# Editing a minibinder against a DUF3791 domain-containing protein

The target was a DUF3791 domain-containing protein from the FCB group.

Target sequence: MDDKYKIPYINACIRAFAKRFSLSVKNAFLYLYRFKGVDFLNDFYSVEHLQSIDDAVDDLIVICKKNGGLLI

Starting binder sequence: MEEAFRKKAEEAFEELKKELLERGASPEIIRLARRAYLATSLSEAEDLWDQIEEAAENNPELEPLIAVGFSNNMIMIFFYLKEEKKERKKQ

Here is the predicted structure of the unmutated complex.
Amino acid sequence: MDDKYKIPYINACIRAFAKRFSLSVKNAFLYLYRFKGVDFLNDFYSVEHLQSIDDAVDDLIVICKKNGGLLI
Amino acid sequence: MEEAFRKKAEEAFEELKKELLERGASPEIIRLARRAYLATSLSEAEDLWDQIEEAAENNPELEPLIAVGFSNNMIMIFFYLKEEKKERKKQ
């Protein structure tokens, strides 16, 4: 899979996550990185990018909580 | 593999550099951003971005570019580190 298409997608998800939780982009990235959200987007890109960004954020919330994240 | 990452990182940095200069970024901010984009460690890049934010304290017009530059930089380093790990397994 070509990184050129993944990077903009992951960026869009991070920015949407930041907006939903009123976080800076920096804090959103660090949280998603620490709790396996970025790994999830990378590993499941082929399926996730077919969904809306809002649906991807919903999945990120679940994945991060399963990996120890405490953010709402 | 490191050479390919460096080329991609420099290309991405040149795009950011252009926008930073258009909004009046100092040479210090430009130098720090280049160092961050060429970093191969997430912690190194994060530290450099802390320094960029401090250097841009009086330039709120740069904030959107700094946010985008940071997330793009960290994602690129993340992919580099994953590819480096995969390459080692082949050797």
């Amino acid at each position: 899979m070509d990184d050129k298409y993944k990077i903009p997608y992951i960026n869009a998800c991070i920015r949407a996550f930041a907006k939903r939780f009123s976080l800076s982009v920096k804090n959103a990235f660090l949280y998603l990185y620490r709790f396996k959200g970025v790994d999830f987007l990378n590993d499941f890109y082929s399926v996730e990018h077919l969904q809306s960004i809002d649906d991807a954020v919903d999945d990120l919330i679940v994945i991060c909580k399963k990996n120890g994240g405490l953010l709402i | 593999m490191e050479e390919a990452f460096r080329k991609k990182a420099e290309e991405a940095f040149e795009e950011l550099k252009k926008e930073l200069l258009e909004r009046g970024a100092s040479p210090e901010i430009i130098r720090l951003a280049r160092r961050a984009y060429l970093a191969t460690s997430l912690s190194e890049a994060e530290d450099l971005w802390d320094q960029i934010e401090e250097a841009a304290e009086n330039n709120p017009e740069l904030e959107p570019l700094i946010a985008v530059g940071f997330s793009n930089n960290m994602i690129m380093i993340f992919f580099y580190l994953k590819e480096e790990k995969k390459e080692r397994k082949k050797q």

All structures and outcomes described here are computed predictions, and none was measured in an experiment.

## Round 1

N72Y/I75Y changed two residues in the binder's fourth helix. Asn72 had grazed target Ile7 and Asn11, while Ile75 had nestled among target Ile7, Ile10, Asn11 and Ile14. Swapping in the tyrosines left a weaker predicted binder than the starting design, which was retained. The variant could not be placed reliably on the target. Tyrosine may have been too bulky for position 75, though neither edit was tried alone.

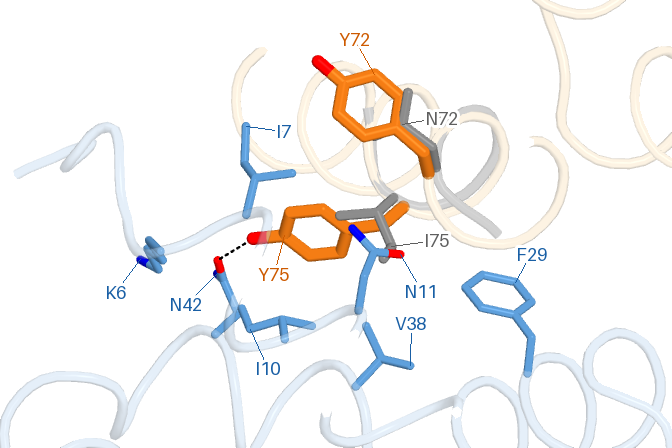
N72Y/I75Y near target Ile7, Ile10 and Asn11, with old side chains in gray, new ones in orange and target residues in blue. Only one of the repeated predictions is pictured each time, with dashes for its possible hydrogen bonds; only those that persist from model to model count as bonds in the text.

## Round 2

A67L/M76Y replaced binder Ala67, which rested against target Val25, and Met76, which only brushed target Ile7. The pair weakened predicted affinity and was dropped. No dependable binding arrangement emerged, and either larger side chain could have interfered with the fit.

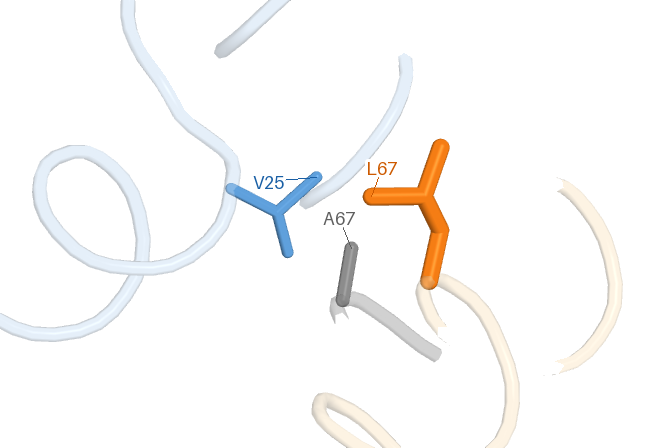
A67L beside target Val25.

## Round 3

L42Y altered a leucine in the binder's third helix that leaned on target Tyr33. With the starting design as the baseline, predicted affinity stayed about level, so leucine remained. The tyrosine reached target Phe29 as well as Tyr33, and binder Val68 met target Arg15. However, binder Glu46 and Phe70 lost touch with target Leu30 and Phe29, respectively, so gains and losses may have cancelled.

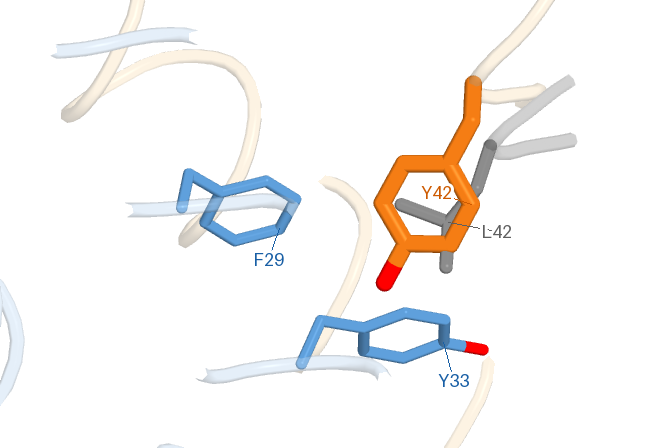
L42Y with target Phe29 and Tyr33.

## Round 4

V68A shortened a fourth-helix valine that had only glancing contact with target Arg15. The swap produced a stronger predicted binder, which became the best design so far. Alanine touched Arg15 just as lightly, so the contacts did not explain the gain. One possibility is that alanine suited the helix better than valine, which branches close to the backbone.

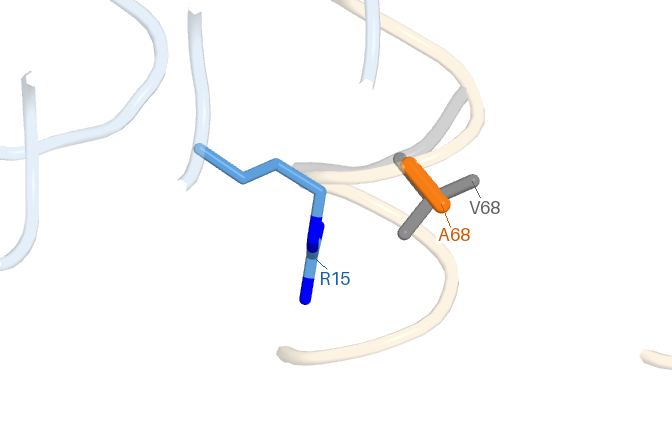
V68A next to target Arg15.

## Round 5

A68L/F79Y enlarged the new alanine near target Arg15 and added a hydroxyl to binder Phe79, which lay against target Lys6, Ile7, Ile10 and Asn42. These edits weakened modelled affinity and were discarded. Leu68 only skimmed target Asn11 and Arg15, while Tyr79 kept Lys6 and Ile7 but lost the other two partners. The hydroxyl may have suited this partly nonpolar patch poorly, or losing alanine may have mattered.

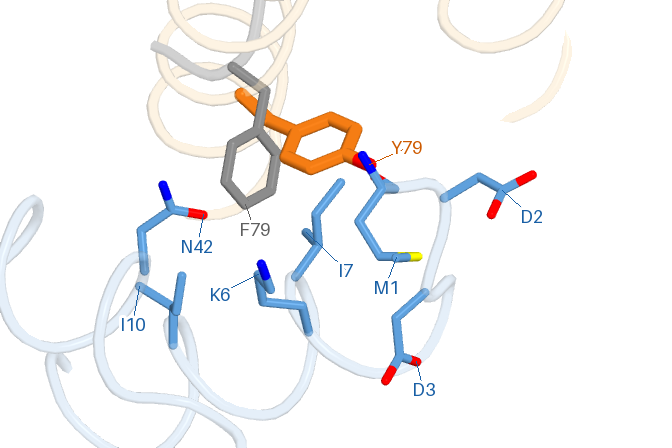
F79Y among target Lys6, Ile7, Ile10 and Asn42.

## Round 6

S71V/K82E replaced two fourth-helix residues: Ser71, hydrogen-bonded to target Asn11, and Lys82, salt-bridged to target Asp39 and Asp43. Relative to the best design so far, computed affinity was about unchanged, and neither edit was kept. Val71 contacted target Asn11, Ile14 and Val25, while binder Ala67 lost Val25. Glu82 put a negative charge near target Asp39, so repulsion plausibly offset the added packing.

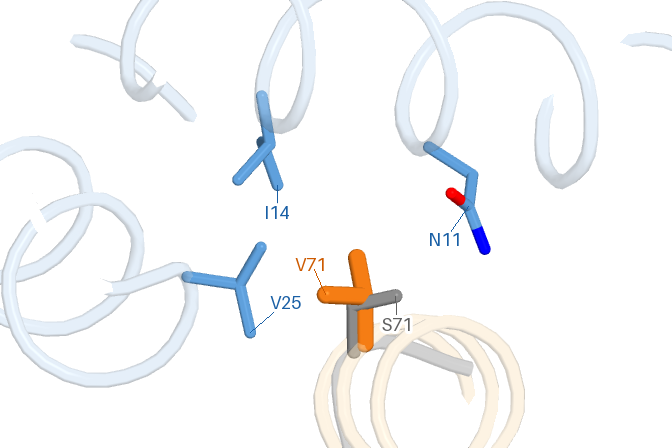
S71V with target Asn11, Ile14 and Val25.

## Round 7

I75G/F79L shrank two binder residues that shared target Ile7 and Ile10, with Ile75 also reaching Asn11 and Ile14, and Phe79 reaching Lys6 and Asn42. The result was a far weaker predicted binder, and it was set aside. It had no trustworthy position on the target. Glycine removes a side chain and tends to destabilize helices, which made it a suspect, but this round could not separate the edits.

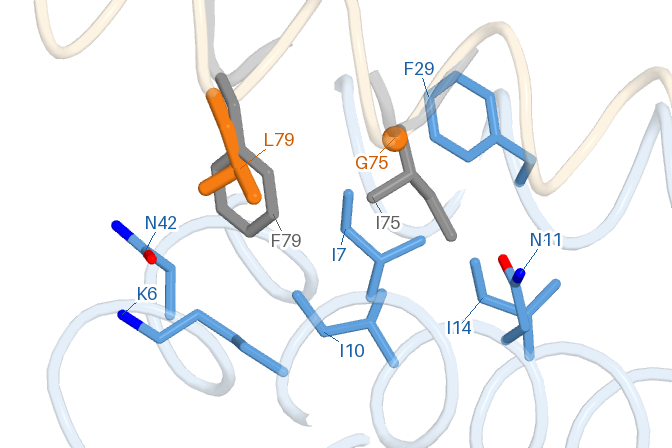
I75G/F79L facing target Lys6, Ile7, Ile10, Asn11, Ile14 and Asn42.

## Round 8

L42R/M74D introduced charges at binder Leu42 and Met74, which had touched target Tyr33 and Phe29, respectively. The combination sharply weakened predicted affinity and was rejected. The complex could not be modelled with confidence. Charged groups are costly to remove from water, and one or both probably fitted this aromatic surface poorly.

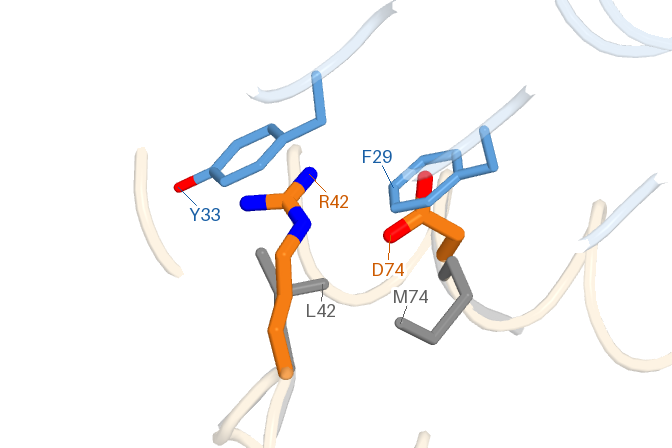
L42R/M74D laid onto the earlier design's pose, near target Phe29 and Tyr33.

## Round 9

A67L came up again, now alone, replacing the binder alanine beside target Val25. Against the best design so far, it greatly lowered expected affinity, and alanine stayed. No reliable bound structure was found, but this time the loss belonged to one edit. The space next to Val25 was probably too tight for leucine.

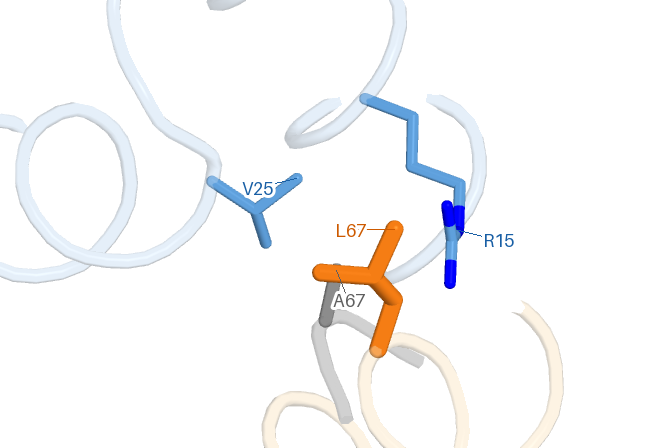
A67L near target Arg15 and Val25.

## Round 10

F78H exchanged a fourth-helix ring that sat among target Tyr33, Val38, Asp39 and Asn42. Swapping in histidine gave a weaker predicted binder, so phenylalanine was retained. His78 kept Tyr33 and hydrogen-bonded to Asp39 but lost Val38 and Asn42, and binder Phe79 lost target Lys6. The new hydrogen bond apparently did not repay the packing of the larger, more hydrophobic ring.

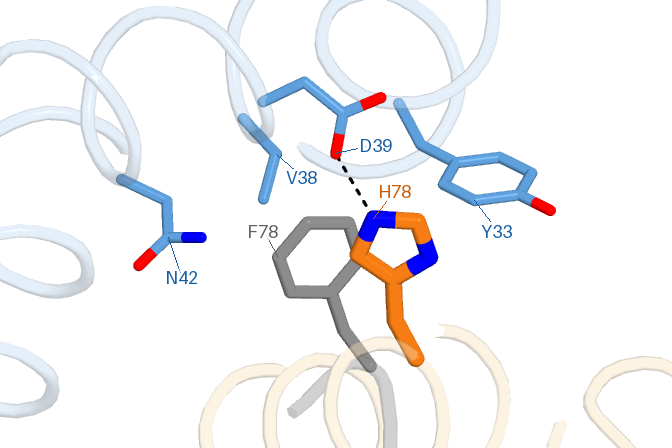
F78H among target Tyr33, Val38, Asp39 and Asn42.

## Round 11

E46I/E53L made two third-helix positions nonpolar. Glu46 had lain along target Lys26 and Leu30, while Glu53 only just reached Lys26 in this design. The edits left predicted affinity much as it was and were not adopted. Ile46 touched both partners faintly, and Leu53 had no lasting contact, suggesting that neither glutamate was essential.

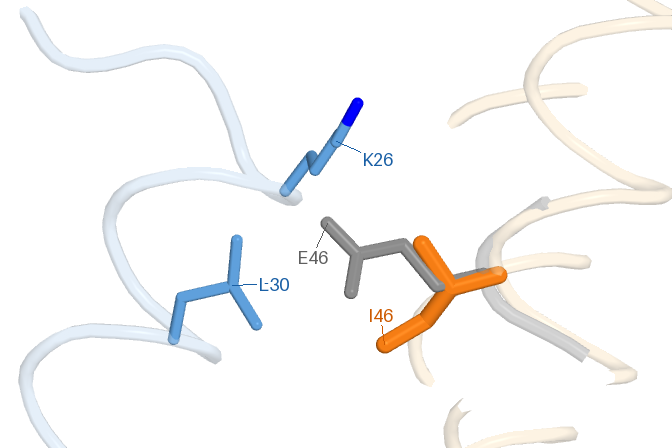
E46I beside target Lys26 and Leu30.

## Round 12

A67R put a long, charged side chain where binder Ala67 met target Val25. Compared with the best design so far, modelled affinity fell steeply, and the edit was dropped. The binder's placement became uncertain. Since nonpolar leucine and charged arginine both fared badly, size was the likeliest shared problem.

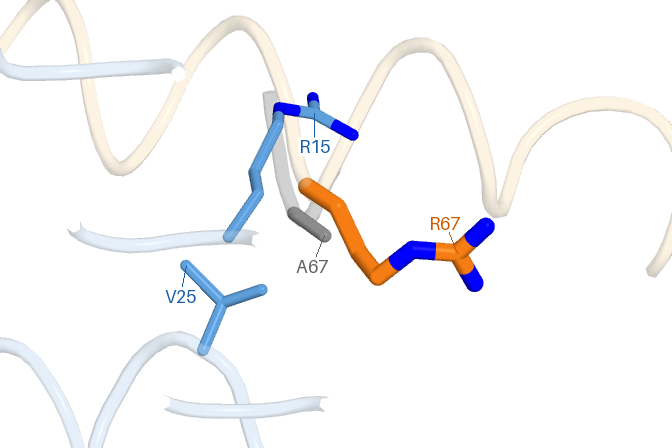
A67R near target Arg15 and Val25.

## Round 13

E46W/D50E changed binder Glu46, in contact with target Lys26 and Leu30, and Asp50, salt-bridged to that same lysine. The variant was predicted to bind about equally well and was not carried forward. Both new residues preserved those interactions, while binder Ile75 traded target Asn11 for Phe29. Tryptophan found no additional partner, which may be why its bulk brought no benefit.

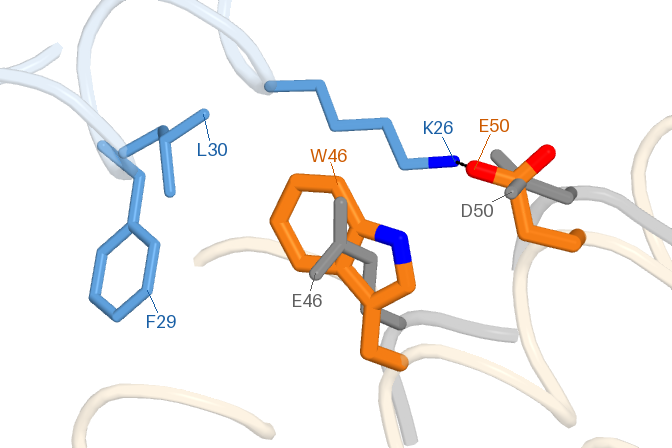
E46W/D50E with target Lys26, Phe29 and Leu30.

## Round 14

M1L/F79L replaced binder Met1, a loop residue without persistent target contact, and Phe79, which touched target Lys6, Ile7, Ile10 and Asn42. The pair greatly improved predicted affinity and gave a new best design so far. Leu1 remained unengaged, and Leu79 kept only Lys6 and Ile7, so the contacts did not explain the gain. Position 79 was the likelier source because it lay at the interface, but it was not isolated. The result also pointed toward I75G as the trouble in round 7.

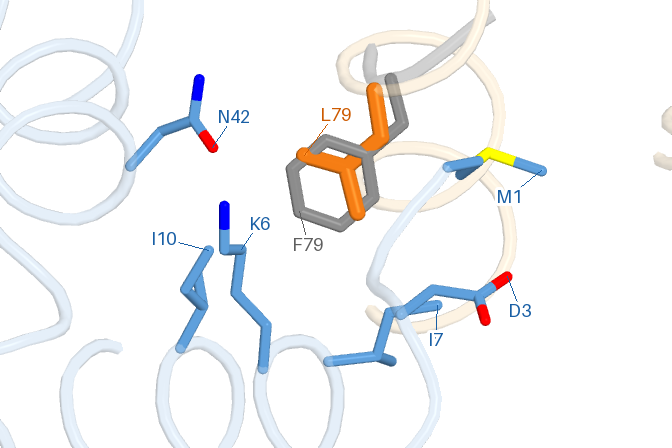
F79L among target Lys6, Ile7, Ile10 and Asn42.

## Round 15

E46K/S71L changed binder Glu46, then resting on target Leu30, and Ser71, the hydrogen-bond partner of target Asn11. With the best design so far as the baseline, computed affinity rose, and both edits were kept. Leu71 spread across target Asn11, Ile14, Arg15, Val25 and Phe29. Lys46 retained Leu30 but sat near the similarly charged target Lys26. Leucine's reach, broader than valine's in round 6, plausibly outweighed any repulsion, although the edits were only tried together.

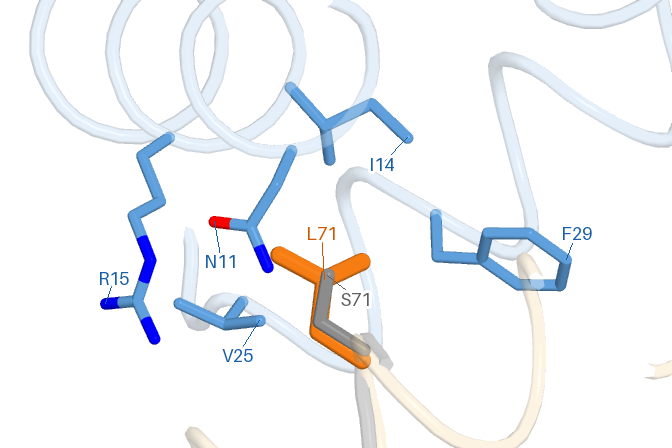
S71L with target Asn11, Ile14, Arg15, Val25 and Phe29.

## Round 16

N72D/M76R altered two binder residues at the margin of the interface, both grazing target Ile7 and Asn72 also grazing Asn11. Swapping them made a stronger predicted binder, which became the best design so far. Asp72 remained marginal, while Arg76 settled against Ile7. Arginine's long carbon stem may have added packing, and opposite charges one turn apart could also have steadied the helix.

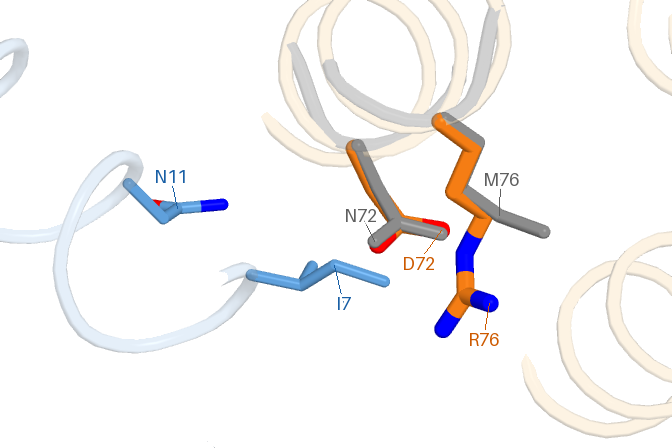
N72D/M76R beside target Ile7 and Asn11.

## Round 17

M74F/K82Y placed rings at binder Met74, which lay against target Phe29, and Lys82, which paired with target Asp39. The edits weakened expected affinity and were discarded. Phe74 still met Phe29, and Tyr82 contacted target Asn42 and Asp43, hydrogen-bonding to the latter. The salt bridge disappeared, however, and binder Lys46 lost target Leu30. Those losses or a poorer fit at position 74 could have been responsible.

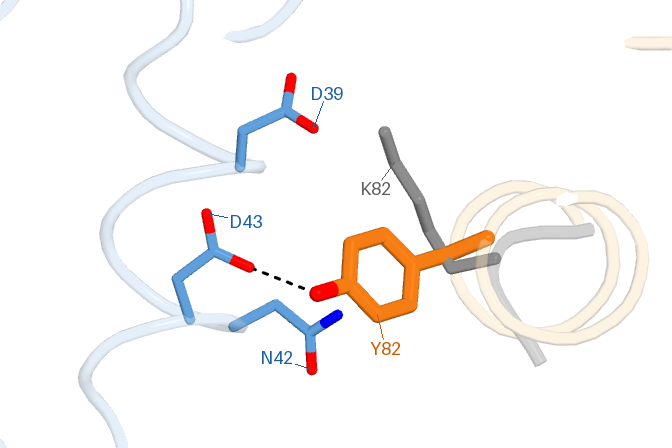
K82Y near target Asp39, Asn42 and Asp43.

## Round 18

E53D/F70N shortened binder Glu53, then salt-bridged to target Lys26, and replaced Phe70, which pressed against target Lys26 and Phe29. Relative to the best design so far, predicted affinity dropped sharply, and neither edit was kept. No convincing complex emerged. Because Glu53 had been replaceable in round 11, losing the ring was the more probable cause.

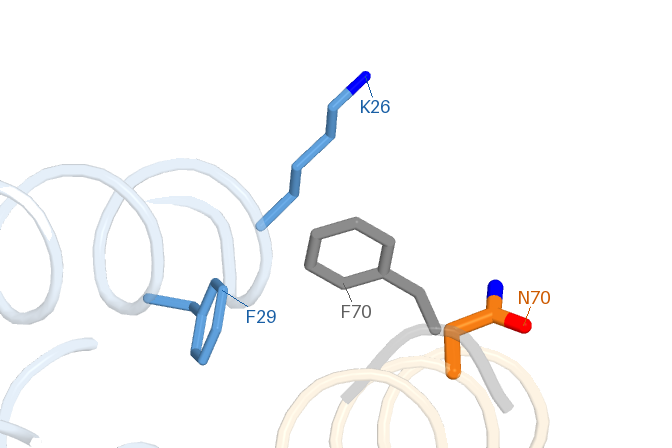
F70N beside target Lys26 and Phe29.

## The final design and what the target favored

The overall best design came from round 16. It carried M1L/E46K/V68A/S71L/N72D/M76R/F79L and was predicted to bind far better than the start, with a confidently modelled interface.

Final binder sequence: LEEAFRKKAEEAFEELKKELLERGASPEIIRLARRAYLATSLSEAKDLWDQIEEAAENNPELEPLIAAGFLDNMIRIFLYLKEEKKERKKQ

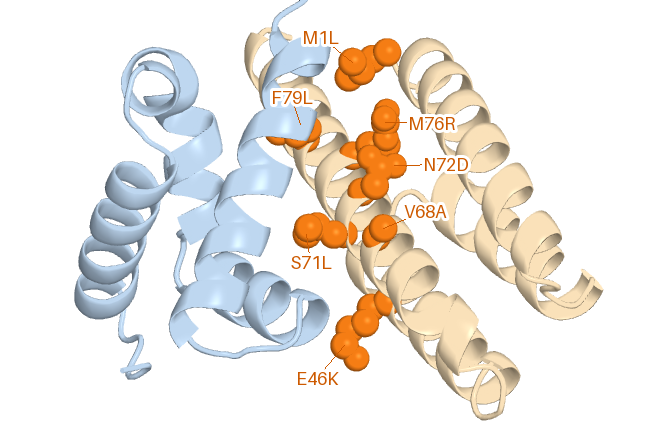
The whole final complex, with the target in pale blue, the binder in pale orange and side chains that differ from the start as orange spheres.

The predictions favored a hydrophobic face on the binder's fourth helix. Phe70 and Met74 covered target Phe29, Ile75 fitted among target Ile7, Ile10 and Ile14, and Phe78 met target Tyr33 and Val38. Leucines at binder positions 71 and 79 completed that face, though each arrived with a second edit. Alanine was the preferred residue at both 67 and 68.

Around this face, the favored design paired binder Asp50 and Glu53 with target Lys26, and binder Lys82 with target Asp39, while the binder's Asp72 and Arg76 bordered target Ile7. The third helix appeared more forgiving, especially at position 46.

The predictions argued most directly against large side chains at binder position 67 and histidine at 78. Paired edits also suggested avoiding glycine or tyrosine at 75, tyrosine at 79, and charged or small polar residues at 42, 70 and 74, where the binder faced the target's aromatic rings.